The target is an OsmC family peroxiredoxin from Chloroflexota.

Target sequence: MLAVWTGDWSTMVRLIGGFMSEKVVLRQKSNFDTELWATDPEDAQAQELKPVEHVFALSPYGMLLASLAGCTAVLLTTYARNHQIGLEEVELRLQFDRDFAKDCEHCEEIGDLKEIIAEEIVFKGNLTPEQRKKLLAISRHCPIHRMVSEGIEVRSRVVDA

Starting minibinder sequence: GGPKVEIKSRIEDGKQVVTIKIENEDKGLDVEVEAEYPVEDFAAEAMRLLMLLVEAQALAQLADIDDDLSEETLKEILKKLMQ

Co-folded model of the target and the binder:
Amino acid sequence: MLAVWTGDWSTMVRLIGGFMSEKVVLRQKSNFDTELWATDPEDAQAQELKPVEHVFALSPYGMLLASLAGCTAVLLTTYARNHQIGLEEVELRLQFDRDFAKDCEHCEEIGDLKEIIAEEIVFKGNLTPEQRKKLLAISRHCPIHRMVSEGIEVRSRVVDA
Amino acid sequence: GGPKVEIKSRIEDGKQVVTIKIENEDKGLDVEVEAEYPVEDFAAEAMRLLMLLVEAQALAQLADIDDDLSEETLKEILKKLMQ
């Protein structure tokens, strides 16, 4: 008996410890029609994407992913439109992940893991390879993309009112 | 300075009225667009404002680095985002 493995996502969850399962998907058409979808943030095993119709459908982590997706999509759609690149739709699939950089067979301490945002970008339209490369490069100019890629130090102190 | 984005939301005559302004003095850009929406519960209105703010900030950032993005185009795109 061989059941077909159904799950890129369920396999990934098991491999990386299972706790970064919230997925956000954004689709934006060339006319800027935008759809936002997410899995249930309270169900670590959720695979079903549901439309996000209000802010409580997202966890704080999901809100970060949605913000990155929206920022990236508008950059790409606007750039493509303004430079006559035939981008009909962009789809962004985002999820937190842990990067077991290199061979992490002996990584038993949390300091040996890097947290990443996995972003899959689907370009739909009549695009050359050069145009796809340029759009990818443009996506990195999103302020949120830059912020999470370069990191930000948080410094905290308590003050009196 | 760099680009500035302002978003305001108010209830007027039973509608949610959202105003977005994108301003960049160095580029001579000053765009303001207003749209009306049905009043919804707070969570739905907050989601709308979150996405509009993020999208407007991205648009403002692109206008800062892409000299070919005109004020007229910026206003047109912002209107489409707010539809």

Every structure and outcome here is a computed prediction, and none has been measured in an experiment.

Problem: Would the E55V variant be preferred over the starting design, our first reference, for engaging the target?

Solution: No, the reference is predicted to bind better. Glu55, on the binder's first helix, rests against target Val74, and valine does too. The losses lie further along the helix, where binder Ala43 leaves target His54, and both Ala43 and binder Ala46 let go of target Val55. The local contact does not explain these shifts.

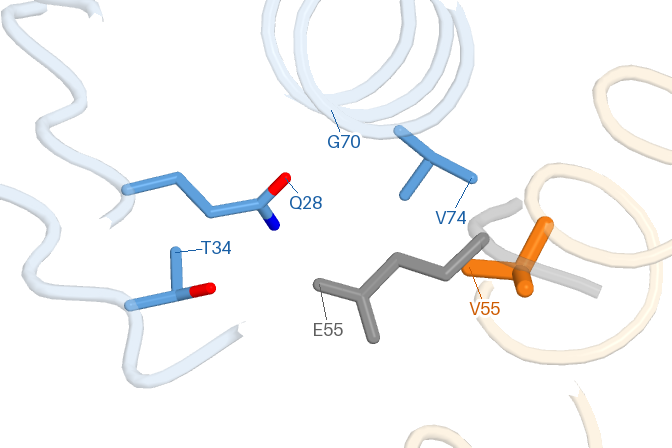
E55V, with the old side chain in gray, the new one in orange, and target Gln28, Thr34, Gly70 and Val74 in blue. Here and below, any dashes link polar atoms that lie close in one sampled model; only those that persist from model to model count as bonds in the text.

Problem: Suppose we make M47Y+V54H+D68L in the binder. Is it worth it?

Solution: Probably not; binding is predicted to fall. On the first helix, binder Tyr47 reaches target Leu36 and Glu53 but gives up methionine's contact with Leu58. Binder His54 hydrogen-bonds to target Ser67, losing valine's fit against Gly70 and Cys71. In the binder's loop, Leu68 keeps the backbone hydrogen bond to target Asn82. The rings may fit less snugly than the side chains they replace, though this trial cannot separate their effects.

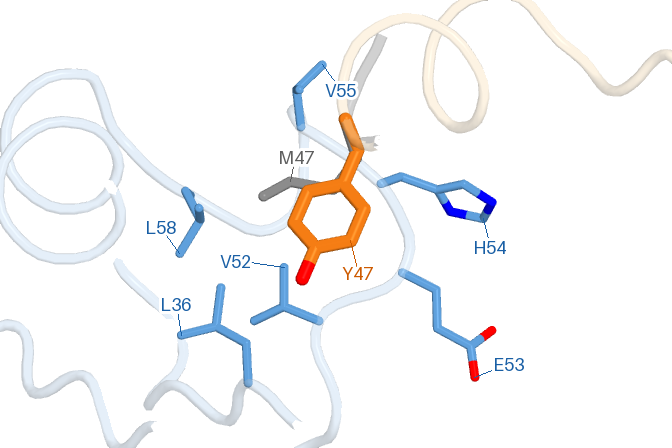
M47Y beside target Leu36, Val52, Glu53, His54, Val55 and Leu58.

Problem: How would you characterise the effect of T73D on binding?

Solution: Favourable: predicted binding improves, and this variant becomes the reference. Thr73, on the binder's second helix, only grazes target Asn82, whereas aspartate forms a salt bridge with target Arg81. Binder Glu76 already pairs with that arginine, and binder Lys80 puts a positive charge close by, so additional negative charge plausibly suits the site.

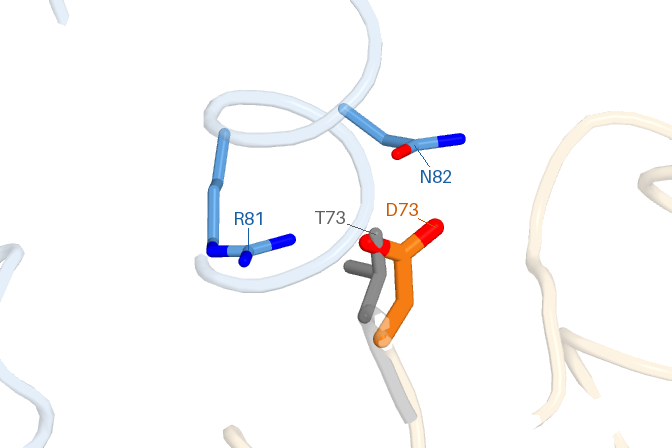
T73D with target Arg81 and Asn82.

Problem: Would A46F+L62I+D66N engage the target better than the new reference?

Solution: No, the reference is expected to bind far better. Binder Leu62, on the first helix, lies against target Leu75, Thr78 and Tyr79. Isoleucine, which branches nearer the backbone, trades Tyr79 for target Val74. In the loop, binder Asn66 loses the hydrogen bond that aspartate makes to target His83, while binder Phe46 simply keeps alanine's contact with target Val55. A looser hold along the target's helix is a possible cause.

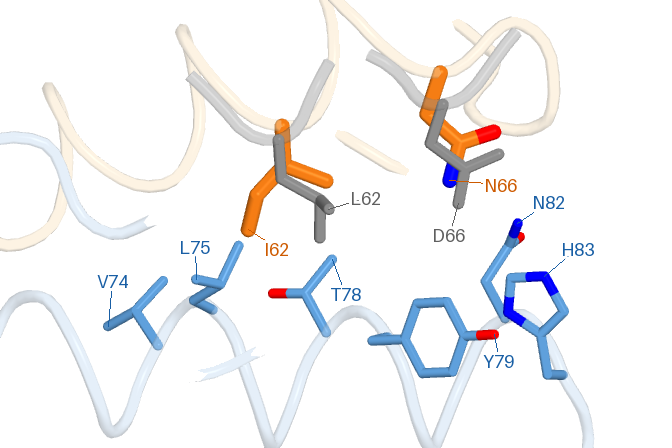
L62I+D66N alongside target Val74, Leu75, Thr78, Tyr79, Asn82 and His83.

Problem: Consider L50Y+L62D+L69F. Is it worth making?

Solution: Probably not; predicted binding falls steeply, and the variant cannot be placed reliably on the target. We can reason only from the old contacts: binder Leu50 meets target Met63, binder Leu62 sits by target Leu75 and Tyr79, and binder Leu69 lies on target Thr78 and Asn82. Putting aspartate's charge into the largely nonpolar site at 62 is likely costly, but the other substitutions may contribute.

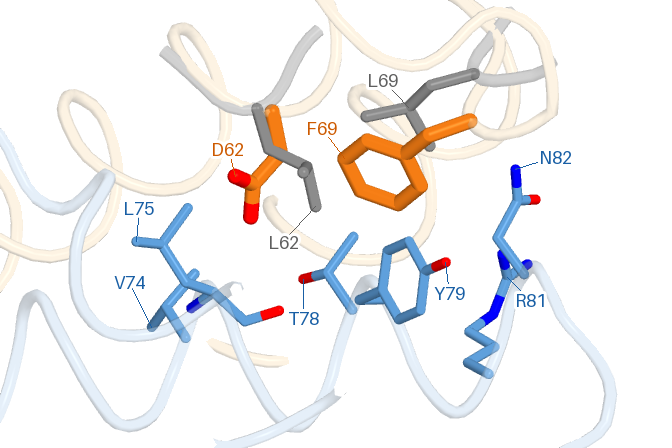
L62D+L69F laid onto the earlier design's pose, near target Leu75, Thr78, Tyr79 and Asn82.

Problem: What effect does Q61E+L62A+K80Y have on binding?

Solution: Strongly unfavourable: modelled binding suffers. Binder Glu61 gains a salt bridge to target Arg146, and binder Tyr80 stays on target Phe32 while removing a positive charge near Arg81. Both sound attractive. However, binder Ala62 is too short to reach target Leu75 and Tyr79, and binder Asp73 loses its bridge to target Arg81. These losses appear to outweigh the new charge pair.

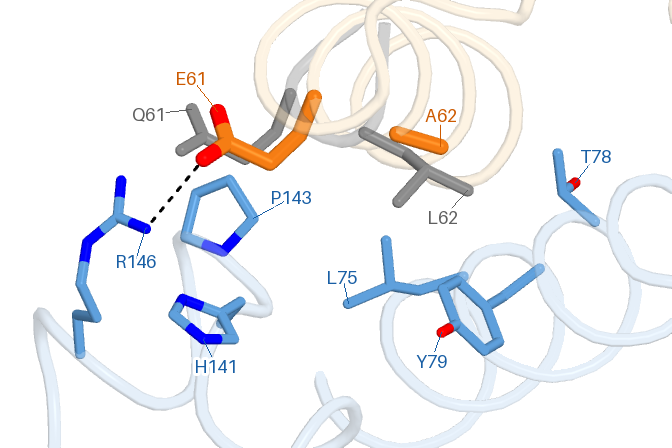
Q61E+L62A with target Leu75, Thr78, Tyr79, Pro143 and Arg146.

Problem: Would M51L+L69I+I77S be preferred over the reference?

Solution: No, the prediction favours the reference by a wide margin and gives no dependable arrangement for the variant. In the reference, binder Met51 touches target Ala66, binder Leu69 covers target Thr78 and Asn82, and Ile77 on the binder's second helix nestles among target Phe32, Thr78 and Arg81. A small, polar serine probably fills that last space poorly, although its effect is not isolated.

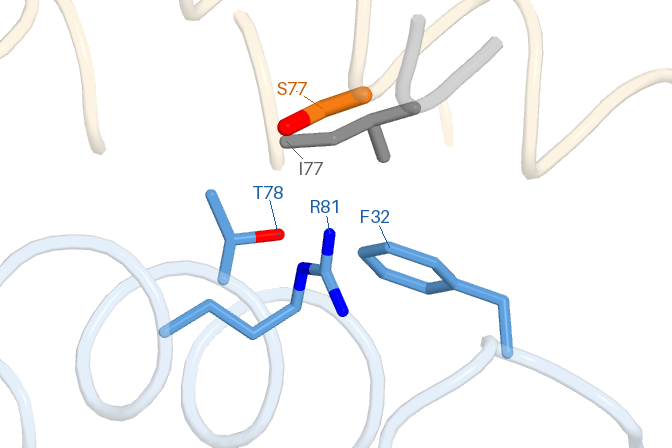
I77S among target Phe32, Thr78 and Arg81.

Problem: What about L69F on its own? Is that worthwhile?

Solution: Probably not; a large loss of binding is predicted, and the binder's placement becomes uncertain. Leu69 sits in the loop between the binder's helices, against target Thr78 and Asn82. Phenylalanine is hydrophobic too, so its broad, rigid ring is the likely difficulty. This also warns us against blaming L62D alone for the earlier trial that contains both.

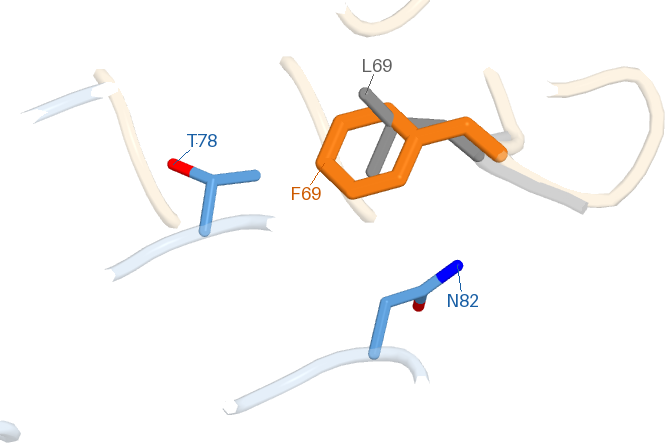
L69F laid onto the earlier design's pose, beside target Thr78 and Asn82.

Problem: How does D73N affect binding to the target?

Solution: Unfavourably: computed binding drops sharply. Binder Asn73 hydrogen-bonds to target Asn82 in place of aspartate's salt bridge with Arg81. Since the two side chains are nearly the same size and shape, we can reasonably infer that the negative charge matters here.

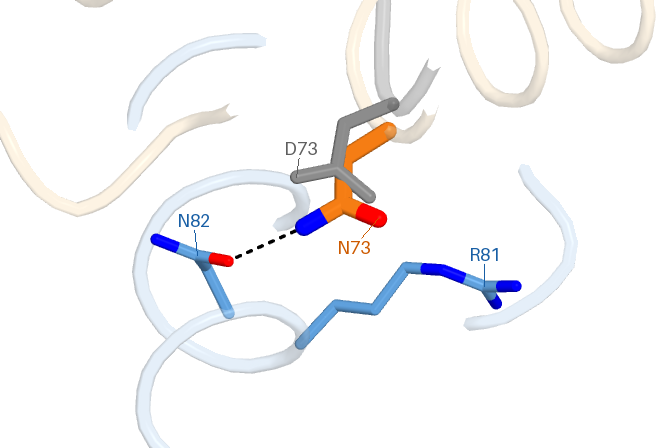
D73N next to target Arg81 and Asn82.

Problem: Would A43P+L50F+Q61H be preferred for engaging the target?

Solution: Yes, it is predicted to bind better, and it becomes the reference. All three substitutions lie on the first helix. Binder Pro43 keeps alanine's contacts with target His54 and Phe56 and its backbone hydrogen bond with Val55, and may stiffen the start of the helix. Binder Phe50 replaces leucine against target Met63, a sulfur-bearing side chain that often pairs well with aromatic rings. Binder His61 stays on target Pro143 and adds a hydrogen bond to the backbone of His141. The credit belongs to the set.

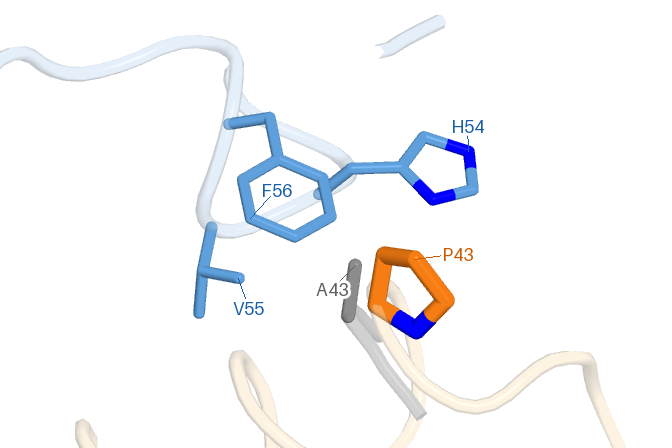
A43P with target His54, Val55 and Phe56.

Problem: Now think about E55A+L69Y+D73E. Is it worth it?

Solution: Probably not; binding is expected to be much weaker. Binder Ala55 loses the hydrogen bond that glutamate makes to target Thr34 in this reference, and scarcely reaches Val74. Binder Tyr69 touches target Thr78 and Asn82, but puts a ring where phenylalanine fares badly. Binder Glu73 keeps the charge yet loses the bridge to target Arg81, suggesting that length matters too, unless the accompanying substitutions displace it.

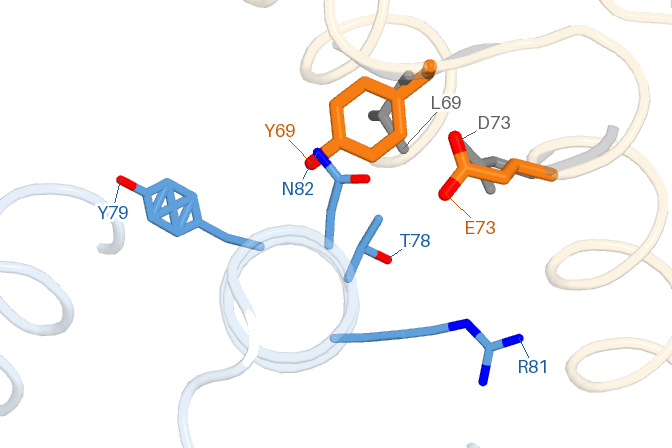
L69Y+D73E near target Thr78, Tyr79, Arg81 and Asn82.

Problem: How would you describe the effect of D30K?

Solution: Neutral: predicted binding is essentially unaltered, and the reference stays. Position 30 lies on the binder's third strand, where neither aspartate nor lysine makes lasting contact with the target. That is probably why even a charge reversal matters so little.

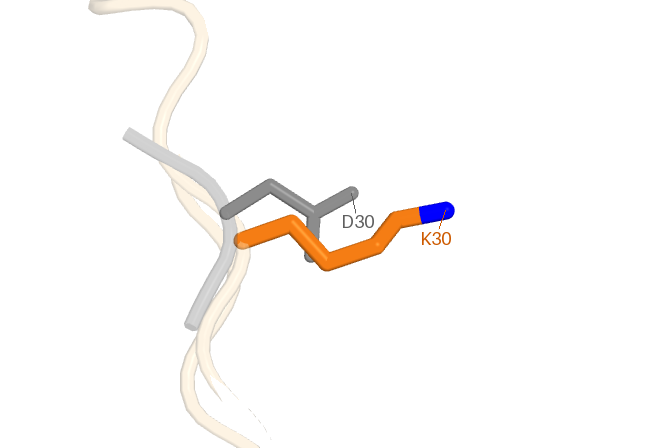
D30K, with no target residue close enough to be drawn.

Problem: Would D41Q+H61M+I77Y be preferred over the reference?

Solution: No, the reference binds far better in the model. Binder loop position 41 stays clear of the target. Binder Met61 keeps target Pro143 but loses the hydrogen bond to His141. Binder Tyr77 retains isoleucine's partners and adds a hydrogen bond to target Asn82, yet binder Leu69 leaves target Thr78 and binder Asp73 parts from target Arg81. The bulky tyrosine may be disturbing its neighbours.

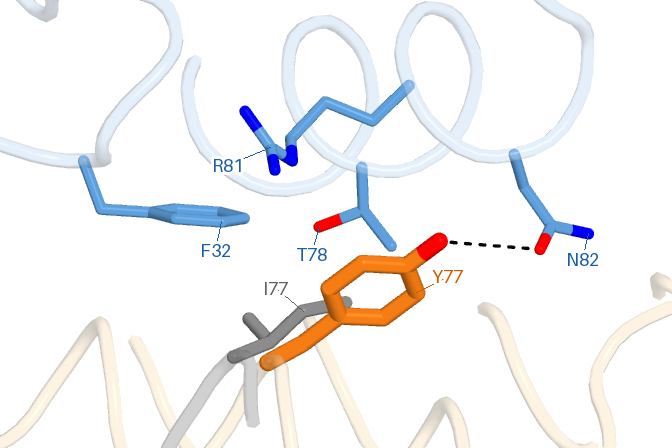
I77Y among target Phe32, Thr78, Arg81 and Asn82.

Problem: Is F50A+E55R+I77N worth making in the binder?

Solution: Probably not; a steep fall in binding is predicted. Binder Arg55 hydrogen-bonds to target Gln28, Thr34 and the backbone of Phe32, and binder Asn77 to target Arg81. But binder Ala50 no longer reaches target Met63, position 77 loses target Thr78, and binder Asp73 loses its salt bridge. New hydrogen bonds, which must compete with water, apparently do not repay the lost packing and charge pairing.

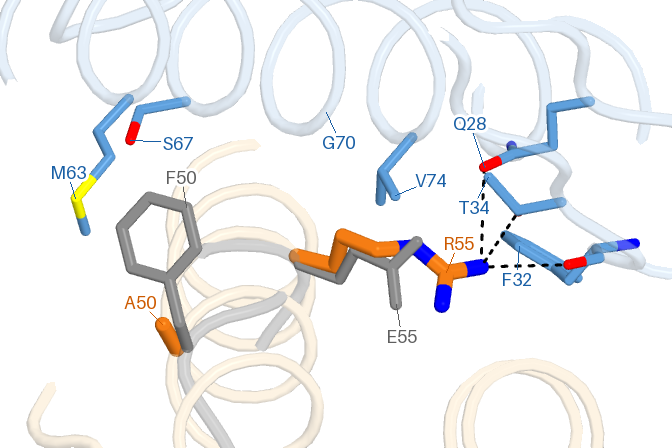
F50A+E55R with target Gln28, Phe32, Thr34, Met63, Gly70 and Val74.

Problem: What is the effect of D30K+E45S+L53H on binding?

Solution: Favourable: computed binding improves, and all three substitutions pass into the reference. None of these binder positions holds a steady contact with the target before or after, so the contacts do not explain the gain. D30K alone is neutral, which points toward the first-helix substitutions at 45 and 53, or toward the combination.

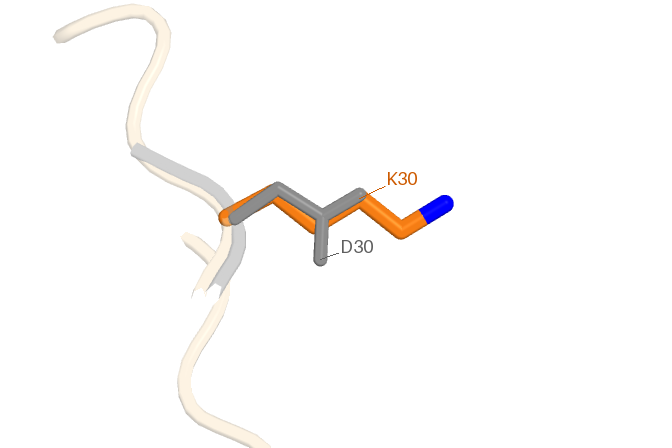
D30K in this trial, with no target residue near enough to show.

Problem: Would H61V be preferred over this reference?

Solution: No; neither is predicted to bind better, so histidine stays. Binder Val61 keeps the contact with target Pro143 and loses the hydrogen bond to the His141 backbone. Meanwhile binder Leu62 regains target Tyr79, and binder Asp66 bonds to target His83. Histidine's hydrogen bond therefore seems either dispensable or offset by these gains.

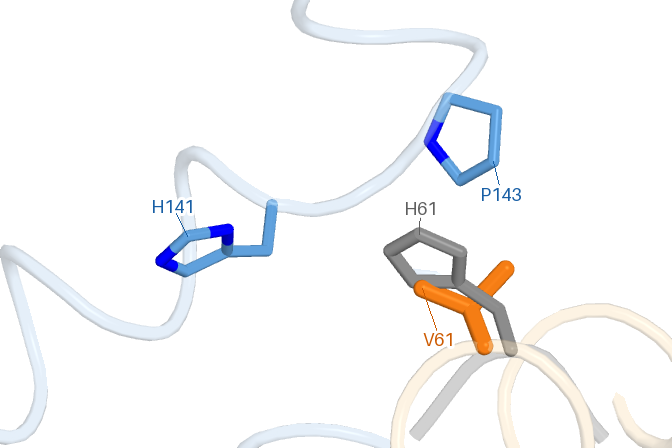
H61V beside target His141 and Pro143.

Problem: Suppose we try P43L+L59W+D73T. Is it worth it?

Solution: Probably not; predicted binding is far poorer. Binder Leu43 still touches target His54 and Phe56 but lacks the backbone hydrogen bond with Val55. On the first helix, binder Trp59 meets target Val74 instead of leucine's partner, Thr78. Binder Thr73 gives up the bridge to target Arg81, undoing a gain already seen in isolation, so it probably accounts for part of the loss.

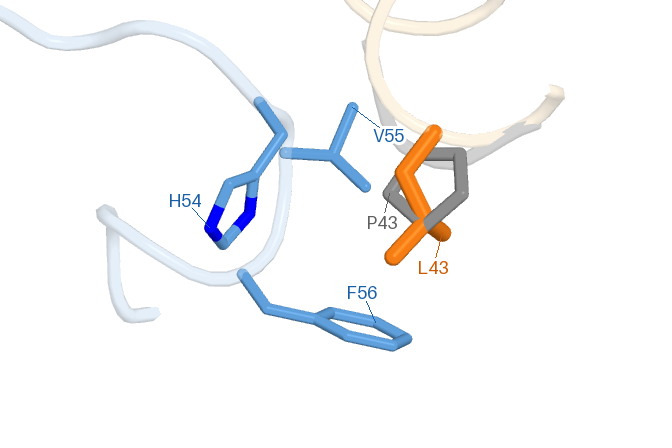
P43L against target His54, Val55 and Phe56.

The best design overall carries D30K+A43P+E45S+L50F+L53H+Q61H+T73D. It is predicted to bind far better than the start, and its interface is modelled with confidence.

Final sequence: GGPKVEIKSRIEDGKQVVTIKIENEDKGLKVEVEAEYPVEDFPASAMRLFMLHVEAQALAHLADIDDDLSEEDLKEILKKLMQ

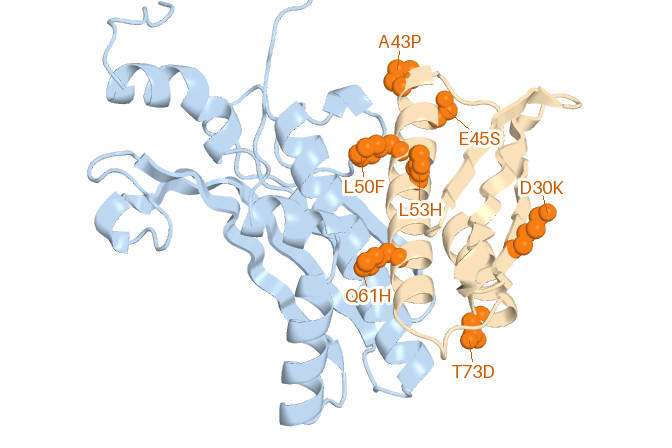
The final complex, with the target pale blue, the binder pale orange, and side chains that differ from the start as orange spheres.

What, then, does this target want? Along the binder's first helix, the predictions favour a mostly nonpolar face: Pro43, Ala46 and Met47 around target Val55, Phe50 on target Met63, compact Val54 and Ala58 by target Cys71, and Leu59 and Leu62 on target Thr78. Glutamate is preferred to valine at binder position 55, while position 61 accepts histidine or valine against target Pro143.

In the binder's loop and second helix, they favour Leu69 on target Thr78, Ile77 by target Phe32, and Asp73 joining Glu76 at target Arg81. The clearest things to avoid are an aromatic ring at binder position 69 and a neutral side chain at 73. With less certainty, because the evidence comes from combined substitutions, they also discourage shrinking binder residues 50, 62 or 77 or making them polar, even when new hydrogen bonds or salt bridges appear in exchange.